An isoleucine on a target loop offers a branched, nonpolar surface for a binder to gather around. It belongs to a type IV toxin-antitoxin system AbiEi family antitoxin domain-containing protein from the Bacteroidota/Chlorobiota group.

Target sequence: MASIEEQILAQIKNNEEGTIFLTEDFAQIANANALRVALYRLVKRGVLYRLASGIYVKPKTSQLLNQVVLPSLNDIAQAIAKRDKARIIPTGSFAMHALGLSEQIPLNVVYYTDGKARKIKIDNRNITFKKVSPKKLALKGKISKLAVLALTEIGKNSVTKSEEDKIVKILKQENIEDLRHDLQLAPQWIAEIMAKAL

Starting minibinder, 85 residues: SRREEIREELKPLLAELAAKEFDGEGLTRETFQATLDRIFDILRASGEDYEIYLSEYNVYFYWDAESQKLYMYNPRDGKWLLLLQ

That isoleucine, Ile105, meets binder residues Glu51, Tyr60, Tyr73 and Trp80, while the binder's fourth strand pairs with the target strand spanning Asn66 to Leu70. All structures and outcomes here are computed, and none is measured. Each round is compared with the baseline, the best design so far, which changes only when a variant ranks higher.

## Round 1: Position 83

What does binder Leu83 to Tyr do on the fourth strand?

Result: Predicted binding is essentially unchanged, so leucine stays. Leucine grazes target Asn66 and Gln67, whereas tyrosine rests against Gln67. Elsewhere, binder Arg29 gains a hydrogen bond to the target's Gln63 backbone, and binder Lys69 loses its packing against target Asp123.

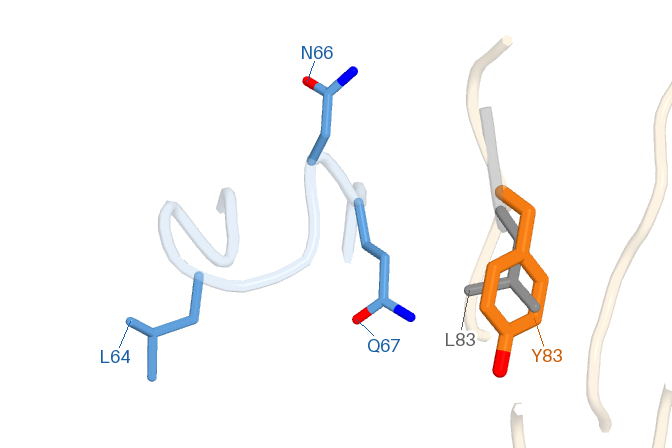
Leu83 to Tyr, with the old side chain gray, the new one orange, and target Leu64, Asn66 and Gln67 blue. Dashes in these pictures mark polar contacts in a single prediction; some don't hold up in repeat predictions, and the text doesn't count them.

## Round 2: Position 60

How does the binder's second strand respond to Tyr60 to Glu?

Result: Predicted binding is greatly reduced. Tyrosine lies against target Glu103 and Ile105 and hydrogen-bonds to the Glu103 backbone. The variant cannot be placed reliably; lost ring packing and repulsion from Glu103 are plausible causes.

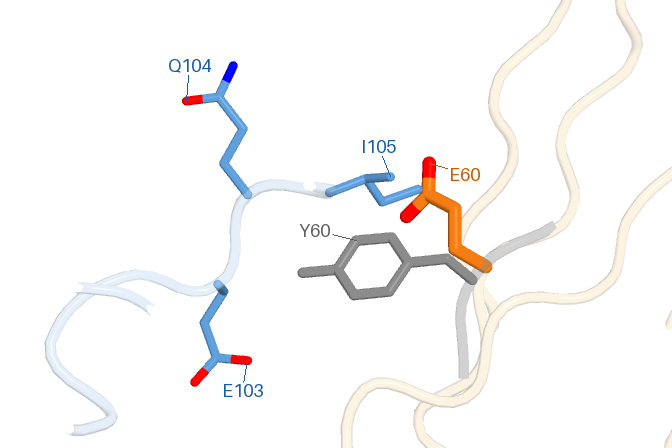
Tyr60 to Glu beside target Glu103, Gln104 and Ile105.

## Round 3: Position 51

What follows from Glu51 to Gln on the binder's first strand?

Result: The design ranks higher, and Gln51 enters the baseline. Both side chains touch target Ile105, so contacts do not explain the gain. A neutral amide may be easier than a charge to hold beside this nonpolar residue.

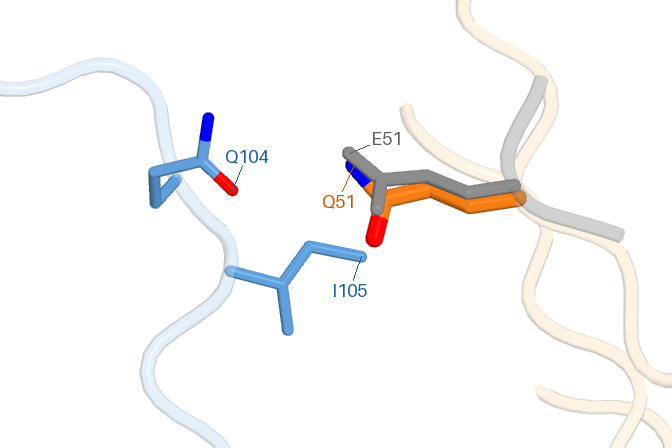
Glu51 to Gln beside target Gln104 and Ile105.

## Round 4: Position 83

With Gln51 present, how does binder Leu83 to Tyr fare?

Result: It ranks lower. The binder sits differently, and position 83 trades target Gln67 for packing against Leu64 and Leu65, plus a hydrogen bond to the Leu64 backbone. A substitution's effect can evidently depend on the surrounding sequence.

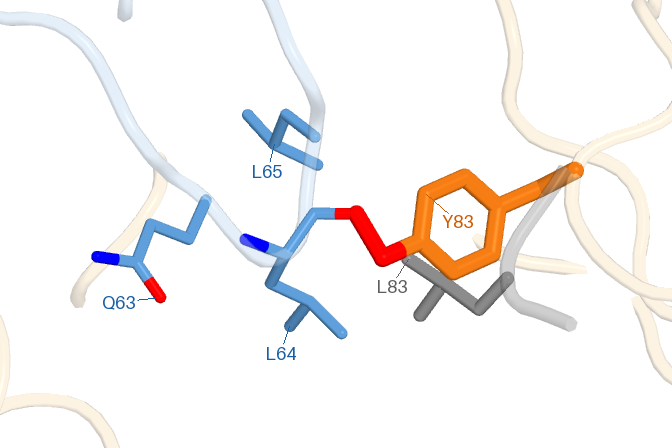
Leu83 to Tyr, superimposed near target Gln63, Leu64 and Leu65.

## Round 5: Positions 71 and 83

What if binder Tyr71 to Phe, on the third strand, accompanies Leu83 to Tyr?

Result: Predicted binding is reduced. Tyr71 touches target Leu70 and hydrogen-bonds to Asp123, but phenylalanine, lacking the hydroxyl, finds no lasting partner. In an altered pose, position 83 leaves target Gln67 and bonds to the Leu64 backbone. Tyr83 alone already ranks lower, so Phe71's share is unclear.

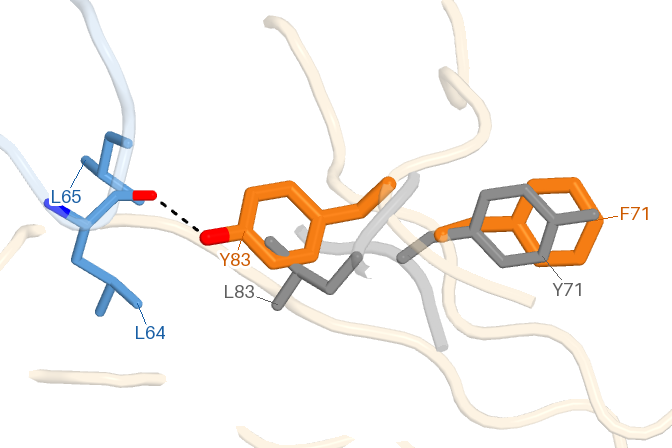
Tyr71 to Phe and Leu83 to Tyr, superimposed, with target Leu64 and Leu65.

## Round 6: Position 80

What is the effect of Trp80 to Glu on the binder's fourth strand?

Result: The substitution is predicted to be severely damaging. Tryptophan nestles against target Ile105, Leu107 and Arg125 while its backbone pairs with Leu70. Glutamate yields no dependable complex, probably because a small, charged group cannot replace that broad ring.

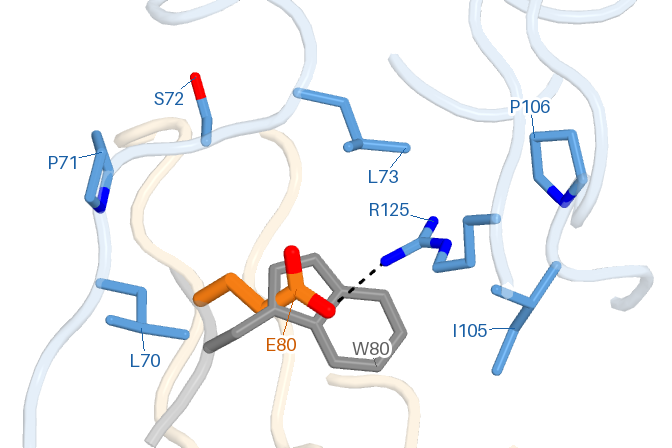
Trp80 to Glu among target Leu70, Ile105, Pro106 and Arg125.

## Round 7: Position 51

How does binder Gln51 to Leu affect the ranking?

Result: The design ranks far lower. Glutamine rests on target Ile105, whereas the leucine variant has no clear binding arrangement. Since glutamate also supports a complex, this position may need a polar tip or a less branched shape.

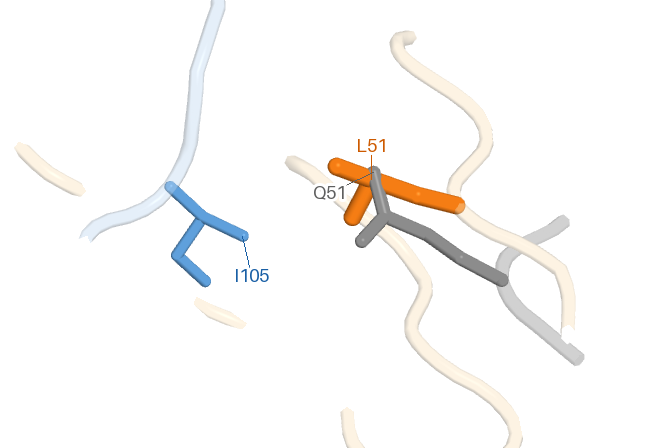
Gln51 to Leu next to target Ile105.

## Round 8: Position 81

What happens with Leu81 to Trp on the binder's pairing strand?

Result: Predicted binding is reduced. Both residues lie across target Gln67 and Val69, leaving the drop unexplained by contacts. Tryptophan's bulk may fit awkwardly here.

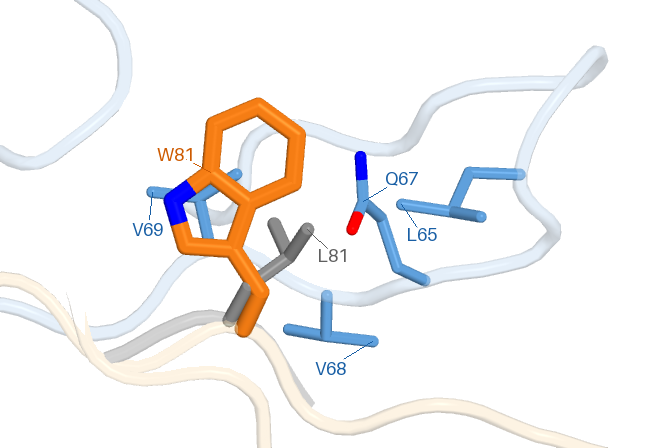
Leu81 to Trp alongside target Leu65, Gln67, Val68 and Val69.

## Round 9: Positions 81 and 83

How do binder Leu81 to Tyr and Leu83 to Tyr behave together?

Result: The pair is predicted to be advantageous, and both join the baseline. Position 81 still meets target Gln67 and Val69, and position 83 still meets Gln67. Binder Gln33 gains a hydrogen bond to target Asn66, and binder Tyr73 gains packing against target His97, suggesting subtly better seating. Tyr81 is untested alone, so the gain belongs to the combination.

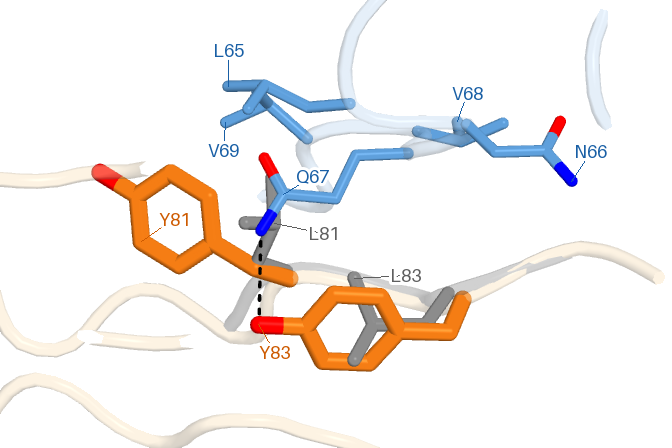
Leu81 to Tyr and Leu83 to Tyr along target Leu65 through Val69.

## Round 10: Position 71

Where does binder Tyr71 to Asp leave the design?

Result: It ranks much lower. Tyrosine hydrogen-bonds to target Asp123, and with aspartate no trustworthy pose emerges. The shorter acid probably loses that bond and may repel Asp123.

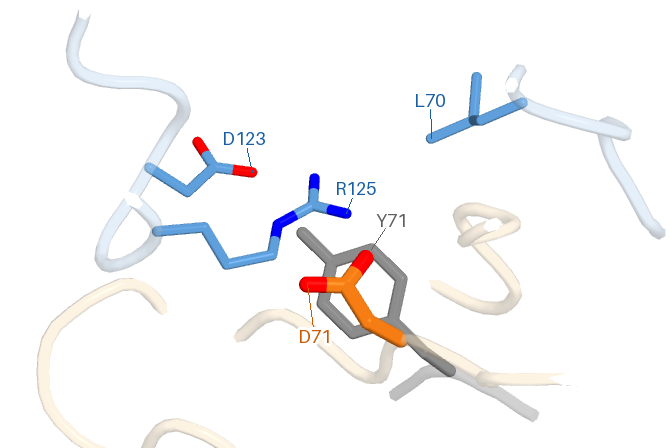
Tyr71 to Asp, overlaid near target Leu70, Asp123 and Arg125.

## Round 11: Position 62

What comes of Tyr62 to Gln on the binder's second strand?

Result: Predicted binding is sharply reduced. Tyrosine touches target Leu107 and hydrogen-bonds to Asn124, while glutamine holds no consistent contact. The binder shifts, losing Glu21's packing against target Leu65 and the hydrogen bonds from Gln33 and Tyr73 to target Asn66 and His97, respectively.

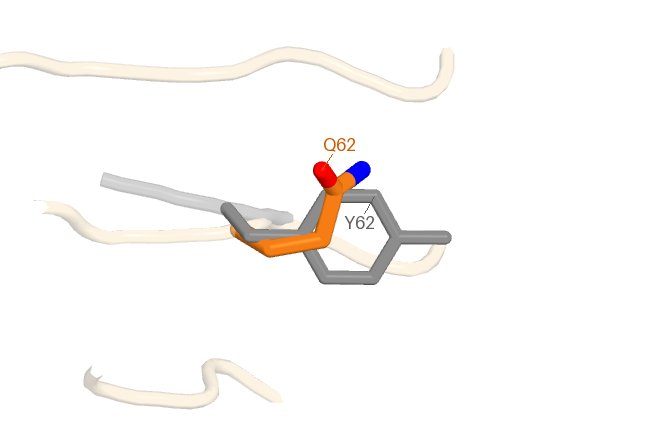
Tyr62 to Gln, with the two binders superimposed.

## Round 12: Position 62

And what of binder Tyr62 to Val?

Result: Predicted binding is improved, and Val62 is carried forward. Valine only brushes target Ile105 and Asn124, but binder Ser67 now touches target Asp123, and binder Tyr71 hydrogen-bonds to target Arg125. Against this, binder Asp64 nears the like-charged Asp123, and packing against target Glu103 and His97 is lost. Unlike glutamine, valine is nonpolar and strongly favors strands, so it may support the sheet while letting neighbors approach.

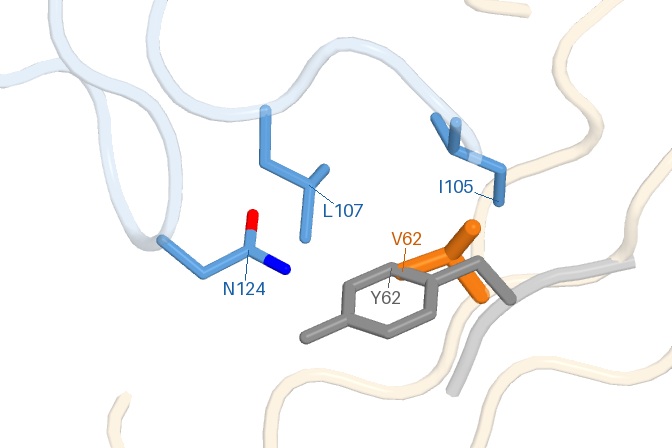
Tyr62 to Val near target Ile105, Leu107 and Asn124.

## Round 13: Position 84

What does Leu84 to Asn do in the binder's tail?

Result: It is predicted to be highly damaging. Leucine sits against target Asn66 and Val68, with its backbone hydrogen-bonded to Asn66. The variant's placement is uncertain, suggesting that nonpolar packing secures this end of the paired strands.

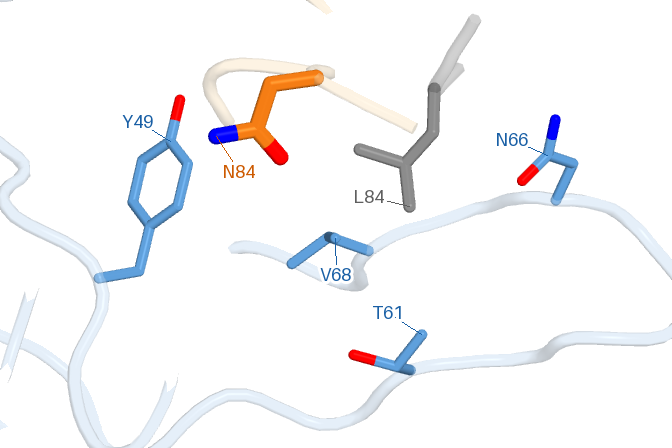
Leu84 to Asn, overlaid beside target Tyr49, Thr61, Asn66 and Val68.

## Round 14: Positions 84 and 85

What if binder Leu84 to Asn comes with Gln85 to Asp?

Result: This design also ranks far lower. Gln85 only skims target Asn66 in the baseline, and the variant has no convincing pose. Losing Leu84 could account for the drop, leaving Asp85's effect unknown.

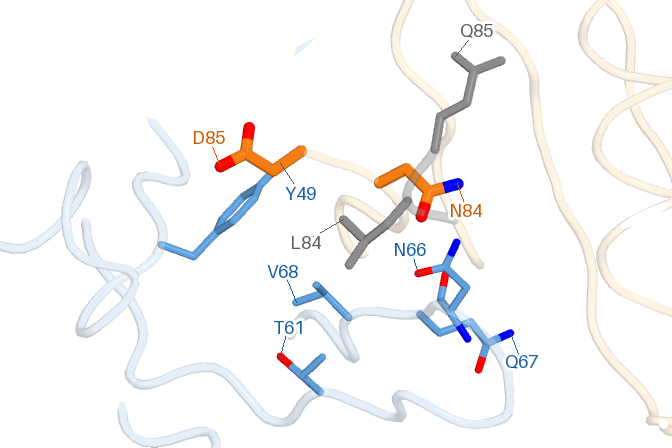
Leu84 to Asn and Gln85 to Asp, overlaid near target Tyr49, Asn66 and Val68.

## Round 15: Positions 60 and 81

How does the binder take Tyr60 to Ser with Tyr81 to Asp?

Result: Predicted binding is heavily reduced. Tyr60 engages target Ile105 and the Glu103 backbone, while Tyr81 covers target Gln67 and Val69. Without these rings, no reliable arrangement appears. Lost packing is a likely cause, but neither substitution can be singled out.

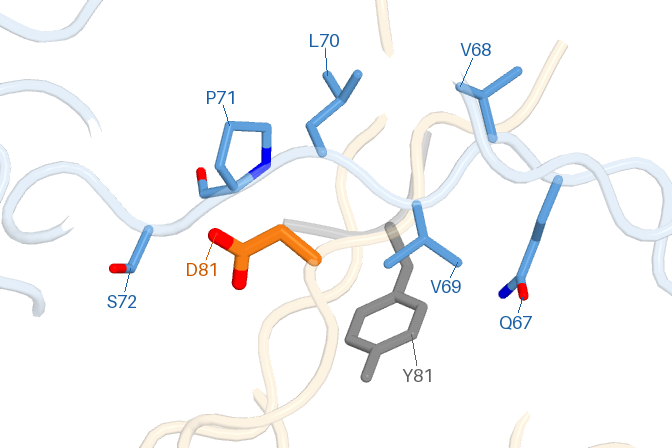
Tyr81 to Asp, overlaid along target Gln67 through Ser72.

## Round 16: Position 80

How does binder Trp80 to Gln compare with the baseline?

Result: It ranks far lower. Tryptophan's packing against target Ile105, Leu107 and Arg125 gives way to an ill-defined complex. Both glutamine and glutamate fare badly, which points to the missing ring more than to charge.

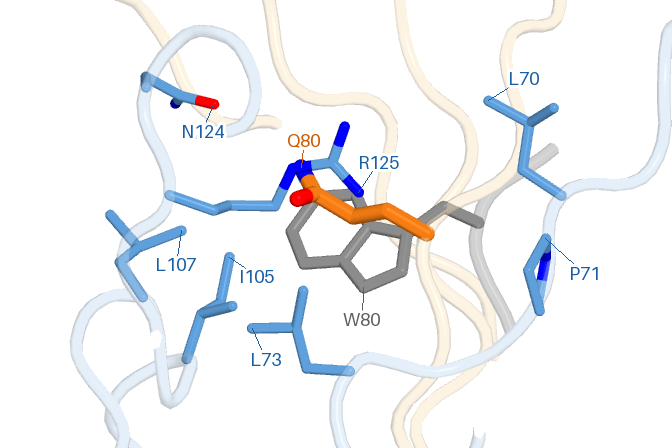
Trp80 to Gln, overlaid among target Leu70, Ile105, Leu107 and Arg125.

## What the predictions favor

The best design comes from round 12, carries Gln51, Val62, Tyr81 and Tyr83, and ranks far higher than the start.

Its sequence: SRREEIREELKPLLAELAAKEFDGEGLTRETFQATLDRIFDILRASGEDYQIYLSEYNVYFVWDAESQKLYMYNPRDGKWYLYLQ

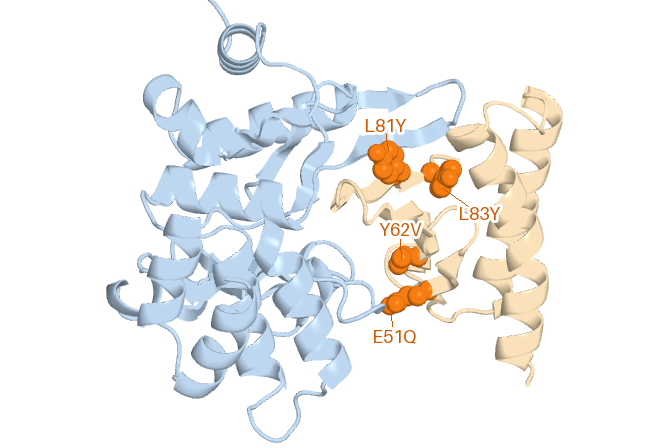
The final complex, with the target pale blue, the binder pale orange and the substituted side chains as orange spheres.

The predictions favor a binder strand whose backbone at positions 80, 82 and 84 pairs with target Leu70, Val68 and Asn66. They favor a large aromatic at one end, Trp80, and a nonpolar Leu84 at the other. Between them, tyrosines at 81 and 83 help together, although Tyr83 alone does not.

Around target Ile105, the preferred binder residues are aromatic Tyr60 and neutral, polar Gln51, with compact Val62 nearby. In the final model, target Asp123 receives a hydrogen bond from binder Tyr71 and a salt bridge from binder Lys69.

The predictions argue against acids at binder positions 60, 71 and 80, glutamine at 62 or 80, asparagine at 84, leucine at 51 and tryptophan at 81.